# Mutating a helical minibinder against SutR

The starting design is a 68-residue minibinder that lays its second helix against the HTH-type transcriptional regulator SutR, with its third helix alongside. All structures and binding effects described here are predicted by computation rather than measured.

Target sequence: MNFEKHNSDMVAPLSQDPHRTRDNEREKVLEVAIGREVRNYRRQQETTVAELSGMTGISIGMLSKIENGNTSPSLTTLQALANALSVPLTSFFRRFEETRQAVHTPAGEGVEIDRDGTRANHHYTLLGHIGSNASGVVVEPYLITLTEESDVFPTFQHGGIETIYMLEGKVDYRHGDAVHSLQPGDTLFFDADAPHGPERLIELPARYLSIISYPQST

Starting design: SYEEVFKLYRRLLRTAEKEGLRDMAILLKYEFRQFEEKAKNSSSDEFYEEWYNNFEALEAEQQRMINQ

Predicted starting complex, target first:
Amino acid sequence: MNFEKHNSDMVAPLSQDPHRTRDNEREKVLEVAIGREVRNYRRQQETTVAELSGMTGISIGMLSKIENGNTSPSLTTLQALANALSVPLTSFFRRFEETRQAVHTPAGEGVEIDRDGTRANHHYTLLGHIGSNASGVVVEPYLITLTEESDVFPTFQHGGIETIYMLEGKVDYRHGDAVHSLQPGDTLFFDADAPHGPERLIELPARYLSIISYPQST
Amino acid sequence: SYEEVFKLYRRLLRTAEKEGLRDMAILLKYEFRQFEEKAKNSSSDEFYEEWYNNFEALEAEQQRMINQ
């Protein structure tokens, strides 16, 4: 489907396609990933292992070990290969896939969080945490449960973007000077640098998913 | 010294991550792993100077990538 519209308002293309399928296989063992790329570039140039050996001074046996991922080549060796194959040194690392996190928290197994300024009547359950050094974004999903015993309404303020998806009940939720009435299926997301929080409980129990996303800054 | 190599490595890694140079970051981590493996059995001033020079070579490569 073309993202261009037939009216005067053009919709900008997505910066990425989150539903694309894999078009290239990545290696999970670094030395194998390096070796595969060395072999691929060599073959693209129709160069034999013997010819590459002559160009680099690296023995045929060592080249075979490198291409099969059976050794950890030195920086000097990698540079000689990069020069002979006319590619940047970093090209040998492009297919390595660092370990990617997945966090599965079964229903009911989240971590109860005690919140300052409330008594034990607010139930904040941390469902997981991903702070991947590859993504640069920290994501913390919480399940919030409010009951008739939830009688203190603190004001929160923190960095990042918070996304609320209403699961059950009804609440009035403040963000800055605005109040939003939330019912099941509603989504509210906002700049969390403004003061925010539930203000009034309309139908109980109220439950919502709160997903906080912020940059992993140093 | 180990500390000098470590500080240079961390600075280069931070720059690679800030500039979005994924493959350079992986290369830096690979080279530092190699350094740590060999440092277990060696600690001479010449060893640390040699490895510091290795990371300086990567600094030059990183700078070329940024300037493109």

On binder helix 2, Tyr30 sits among target Leu30, Ile34, Ser72 and Phe93, while Ile26 and Leu27 also meet that phenylalanine. Binder Lys29 and Arg33 form salt bridges with target Glu98 and Glu31, respectively. The binder's own Glu31 and Leu58 rest against target Leu75.

## Round 1: Glu31Ile + Trp51Phe + Asn54Asp

Binder Glu31 lies against target Leu75, Asn54 grazes it, and Trp51 has no steady contact. The variant comes out ahead in the prediction and becomes the running best.

Ile31 and Asp54 both contact Leu75. Binder Tyr30 now reaches target Leu78, and binder Gln34 hydrogen-bonds to the target backbone at Ser72 and Pro73. Isoleucine plausibly suits a leucine neighbor better than glutamate does, although no mutation is isolated.

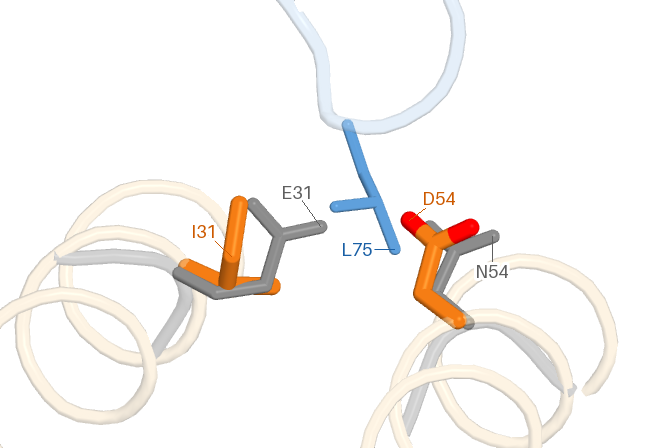
Glu31Ile and Asn54Asp beside target Leu75, with old side chains gray, new ones orange and target residues blue. These views use one predicted model apiece and draw its polar contacts as dashes; the description keeps to bonds found in a majority of the models.

## Round 2: Arg10Asn + Arg14Leu + Met24Asn

On helix 1, Arg10 pairs with target Glu140 and Arg14 touches target Tyr214; on helix 2, Met24 meets target Thr90. Predicted binding is about the same, so the running best stays. The pose shifts, both helix 1 contacts vanish, and Asn24 only brushes Thr90, suggesting these contacts are dispensable.

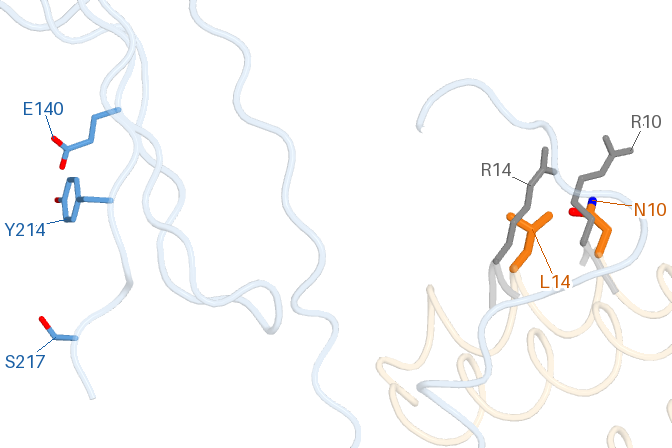
Arg10Asn and Arg14Leu with target Glu140, Tyr214 and Ser217.

## Round 3: Ser1Gly + Ala57Val

Binder Ser1 has no steady contact, and Ala57 on helix 3 scarcely reaches target Leu75. The pair is predicted to stabilize the complex and is carried forward. Val57 settles against Leu75 while Gly1 remains free, making the added contact the likelier cause.

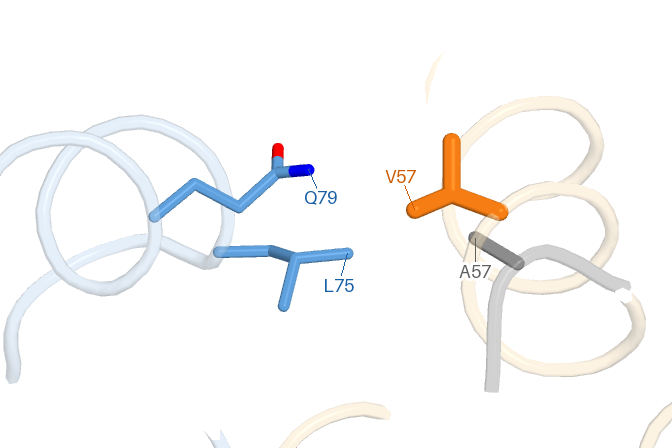
Ala57Val with target Leu75 and Gln79.

## Round 4: Glu17Gln + Lys18Gly

On helix 1, Glu17 skims target Gln216 and Ser217, and Lys18 skims Ser217. The prediction hardly moves, and neither mutation is kept. Gln17 rests on Gln216 while Gly18 loses touch, apparently a minor exchange.

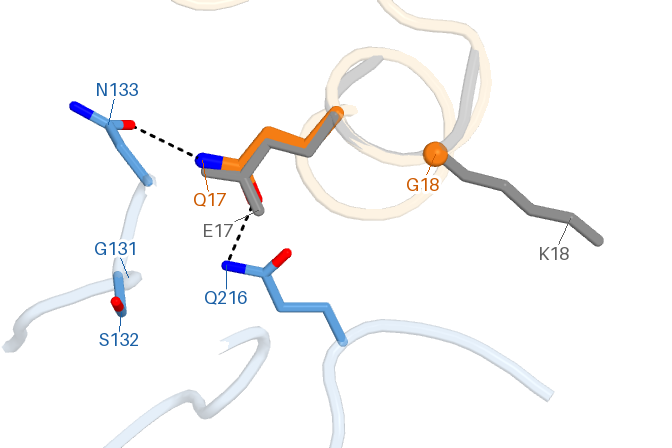
Glu17Gln and Lys18Gly with target Gly131, Ser132, Asn133 and Gln216.

## Round 5: Leu27Trp + Tyr30Ile + Gln34Trp

Binder Leu27 contacts target Leu89 and Phe93, Tyr30 fills a largely hydrophobic pocket, and Gln34 bonds to the target backbone. The predicted loss is large. No reliable pose emerges, so contacts cannot explain it, though two tryptophans might crowd the interface while isoleucine underfills the pocket.

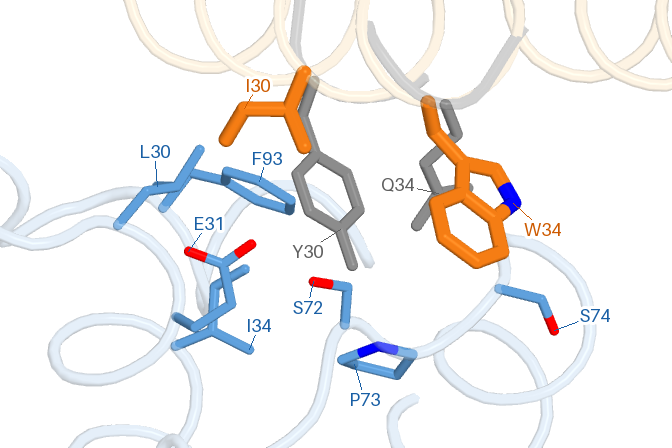
Tyr30Ile and Gln34Trp overlaid on the earlier pose, near target Leu30, Ile34, Pro73 and Phe93.

## Round 6: Lys7Arg + Asp23Glu + Val57Ile

Binder Lys7 has no steady partner, Asp23 lies against target Thr90, Phe93 and Arg94, and Val57 touches target Leu75. The variant draws level in the prediction and is set aside. Each replacement preserves its predecessor's chemistry and contacts, which probably explains the tie.

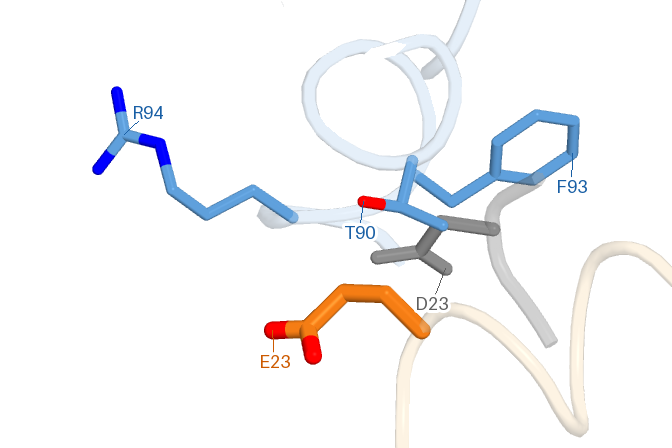
Asp23Glu with target Thr90, Phe93 and Arg94.

## Round 7: Arg22Glu + Tyr30Asn + Leu58Ile

Binder Arg22 hydrogen-bonds to the backbone of target Arg94 and Phe96, close to the like charge of target Arg26. Binder Tyr30 occupies its pocket, and Leu58 meets target Leu75. Predicted binding is far weaker. Without a dependable pose, one can only infer that any charge relief is outweighed, perhaps by losing arginine's hydrogen-bond donors and tyrosine's ring.

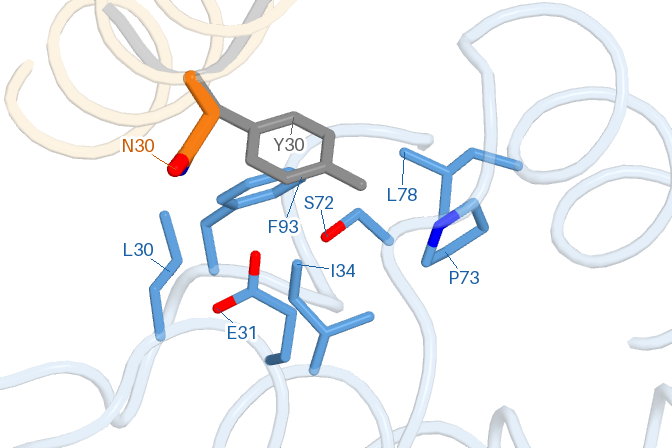
Tyr30Asn overlaid on the earlier pose, near target Leu30, Ile34, Leu78 and Phe93.

## Round 8: Glu17Gln + Asp23Glu + Ala39Ser

Binder Glu17 grazes target Gln216 and Ser217, Asp23 meets target Thr90, Phe93 and Arg94, and Ala39 has no steady contact. The combination is expected neither to help nor to hurt, and is dropped. Glu23 keeps the same partners while Gln17 and Ser39 have none, leaving the interface much as it was.

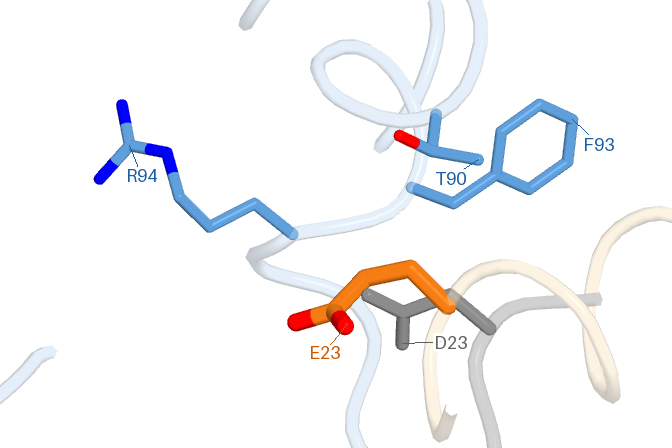
Asp23Glu beside target Thr90, Phe93 and Arg94.

## Round 9: Tyr30His + Gln34Leu

Binder Tyr30 contacts target Leu30, Ile34, Ser72, Pro73, Leu78 and Phe93. Both it and Gln34 hydrogen-bond to the Pro73 backbone, and Gln34 also bonds to that of Ser72. The variant comes out far behind in the prediction.

His30 keeps its hydrogen bond but otherwise reaches only target Leu30 and Phe93, while binder Leu34 merely brushes target Ser74. An emptier pocket and the loss of glutamine's amide probably both contribute.

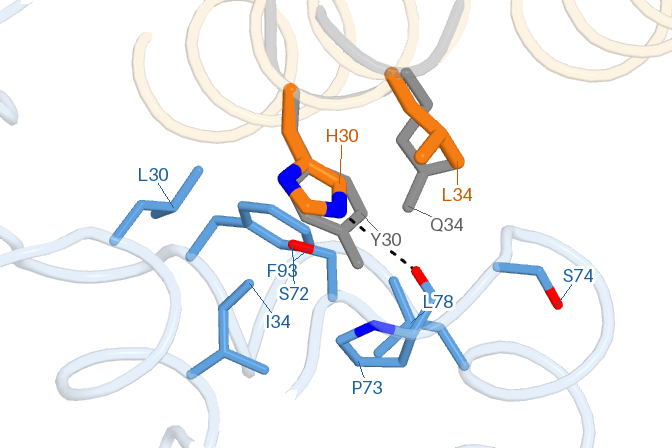
Tyr30His and Gln34Leu with target Leu30, Pro73, Ser74 and Phe93.

## Round 10: Asp23Glu + Ile31Leu + Leu58Val

Binder Ile31 and Leu58 both touch target Leu75, while Asp23 adjoins target Thr90, Phe93 and Arg94. These mutations are predicted to destabilize the complex. All three positions keep their partners, but binder Tyr30 loses target Leu78. Reshaping the packing around Leu75 may disturb how the tyrosine sits.

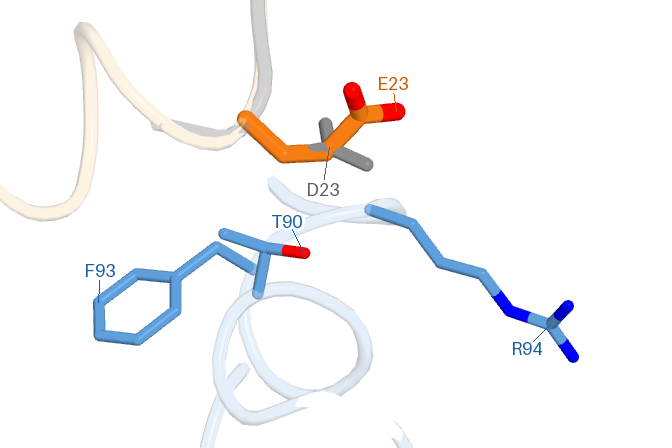
Asp23Glu against target Thr90, Phe93 and Arg94.

## Round 11: Arg22Trp + Leu27Ile

Binder Arg22 bonds to the target backbone at Arg94 and Phe96, and Leu27 covers target Leu89 and Phe93. The result is a predicted loss.

The pose shifts: Trp22 meets target Leu126 and His129, and Ile27 adds target Thr90. Binder Asp23 gains a salt bridge to target Arg94 but leaves Phe93, and binder Met24 and Lys29 lose their partners. The new contacts apparently fail to replace the old.

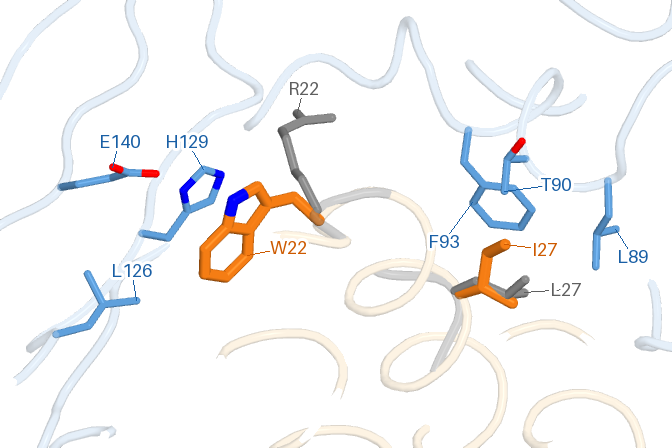
Arg22Trp and Leu27Ile with target Leu89, Phe93, Leu126 and His129.

## Round 12: Asp23Glu + Tyr30His

Binder Asp23 and the pocket-filling Tyr30 share target Phe93 as a neighbor. Predicted binding is weaker with this pair. Glu23 keeps its contacts, while His30 again retains the hydrogen bond but loses much of the packing. Since Asp23Glu appears in two neutral variants, histidine's smaller ring is the likely cause.

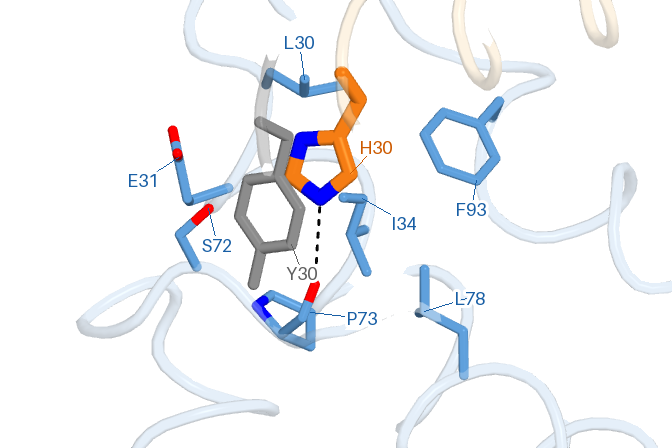
Tyr30His among target Leu30, Ile34, Pro73, Leu78 and Phe93.

## Round 13: Leu21Phe + Ile31Val + Asp54Asn

Binder Leu21 sits in a loop without steady contact; Ile31 and Asp54 touch target Leu75. The prediction is essentially unchanged, and the running best stands. Val31 and Asn54 still meet Leu75, although binder Met65 leaves target Thr90. Valine seems an adequate substitute, and the charge at 54 looks unnecessary.

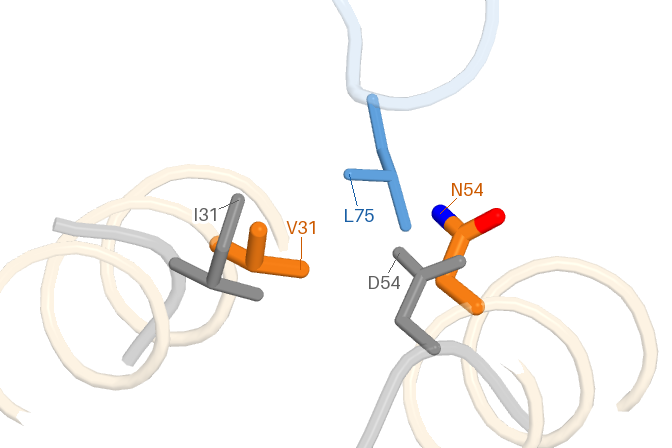
Ile31Val and Asp54Asn beside target Leu75.

## Round 14: Ile26Arg + Tyr30Trp + Arg33Asn

Binder Ile26 contacts target Leu30, Phe93 and Phe96, Tyr30 fills the adjoining pocket, and Arg33 pairs with target Glu31. The combination is expected to hurt badly.

Binder Arg26 bonds to the target backbone at Phe93 and Arg94, but binder Arg22 loses its backbone bonds. Trp30 gains target Phe96 while losing Leu78 and the Pro73 hydrogen bond, and Asn33 makes no salt bridge. Any of these losses could contribute.

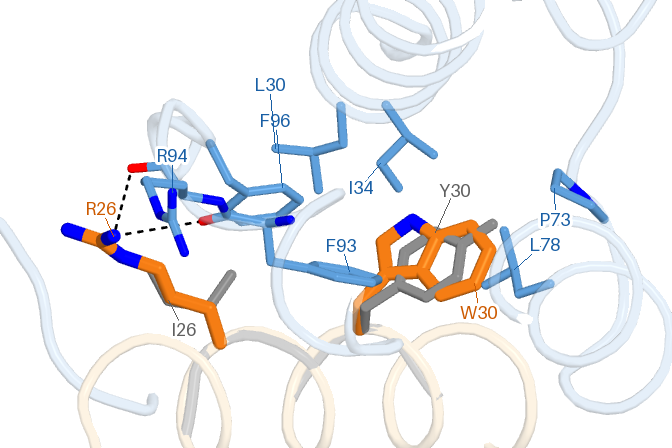
Ile26Arg and Tyr30Trp with target Leu30, Pro73, Phe93, Arg94 and Phe96.

## Round 15: Leu27Met + Tyr30Leu + Asp54Asn

Binder Leu27 touches target Leu89 and Phe93, Tyr30 sits in its pocket, and Asp54 meets target Leu75. A large predicted loss follows. Met27 and Asn54 keep their partners, but the new leucine reaches only target Leu30 and Phe93, with no hydrogen bond. Binder Gln34 also loses its bond to target Ser72. Removing the tyrosine is probably the main cost.

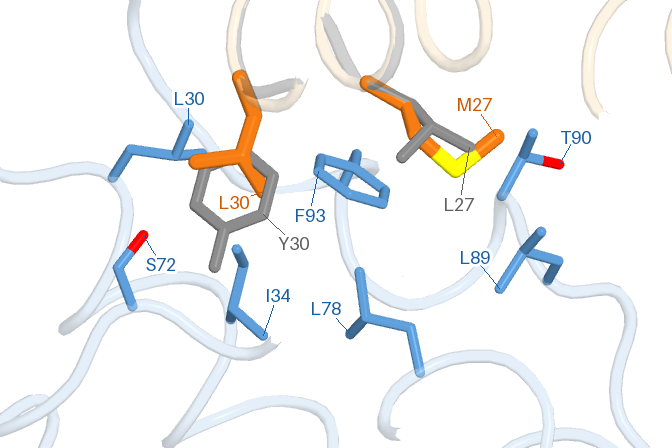
Leu27Met and Tyr30Leu with target Leu30, Ile34, Leu89 and Phe93.

## Round 16: Ile31Met + Val57Ser

Binder Ile31 and Val57 both press against target Leu75. The variant falls behind in the prediction. Met31 maintains contact, but Ser57 hardly reaches the leucine. Reduced coverage is a plausible reason, though methionine's flexibility may also matter.

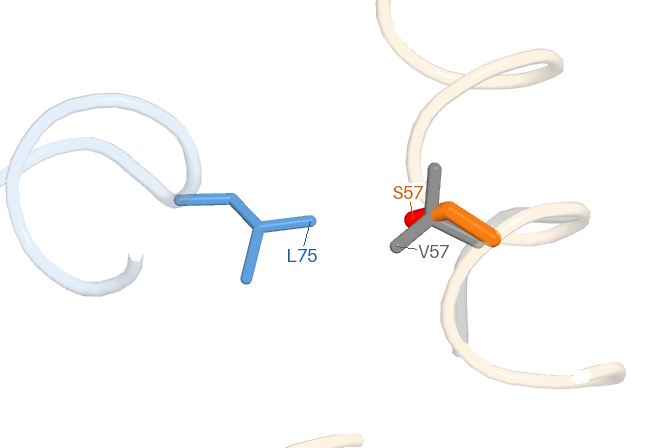
Val57Ser beside target Leu75.

## Round 17: Glu17Lys + Val57Glu

Binder Glu17 brushes target Gln216 and Ser217, and Val57 rests on target Leu75. Predicted binding holds steady, and the pair is not adopted. Lys17 has no steady contact, while Glu57 hydrogen-bonds to target Gln79, perhaps compensating for the lost packing.

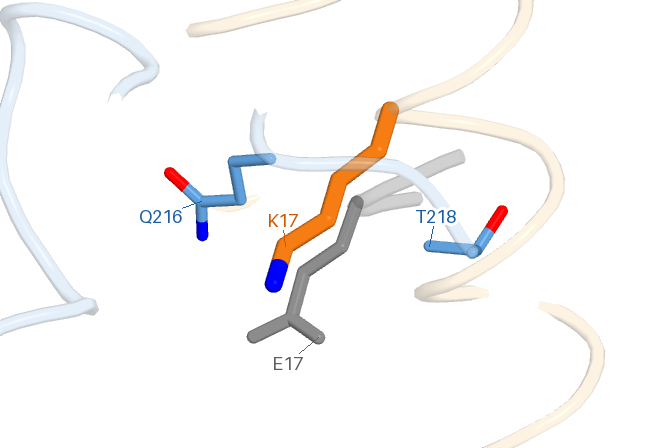
Glu17Lys with target Gln216 and Thr218.

## Glu31Ile + Trp51Phe + Asn54Asp + Ser1Gly + Ala57Val

The overall best design carries the mutations of rounds 1 and 3. Its predicted binding is far stronger than the starting design's, and its interface is modelled with confidence.

Final design: GYEEVFKLYRRLLRTAEKEGLRDMAILLKYIFRQFEEKAKNSSSDEFYEEFYNDFEVLEAEQQRMINQ

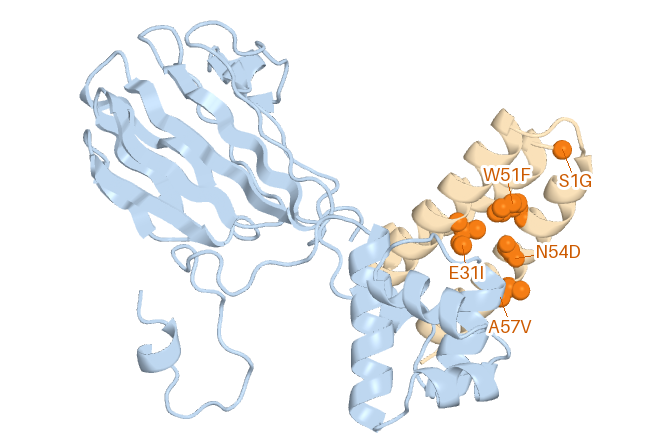
The final complex, with the target pale blue, the binder pale orange and the side chains that differ from the start as orange spheres.

Against SutR, the predictions most clearly favor tyrosine at binder position 30, which both fills the hydrophobic pocket and hydrogen-bonds to the target's Pro73 backbone. Every variant replacing it fares worse, though each also carries other mutations. Around it, they favor keeping binder Ile26 and Leu27 against target Phe93, binder Arg22 and Gln34 as hydrogen-bond donors to the target backbone, and the salt bridges of binder Lys29 and Arg33. None of these is tested alone.

Around target Leu75, the predictions favor a beta-branched hydrophobic residue, isoleucine or valine, at binder position 31, with leucine retained at 58. Binder position 57 appears to need a side chain that reaches the target, either valine or isoleucine against Leu75 or glutamate bonding to Gln79. The tested helix 1 positions tolerate change. The changes to avoid are those seen in predicted losses: replacing the binder's tyrosine, putting tryptophan on the contact face of helix 2, and giving up hydrogen bonds to the target backbone.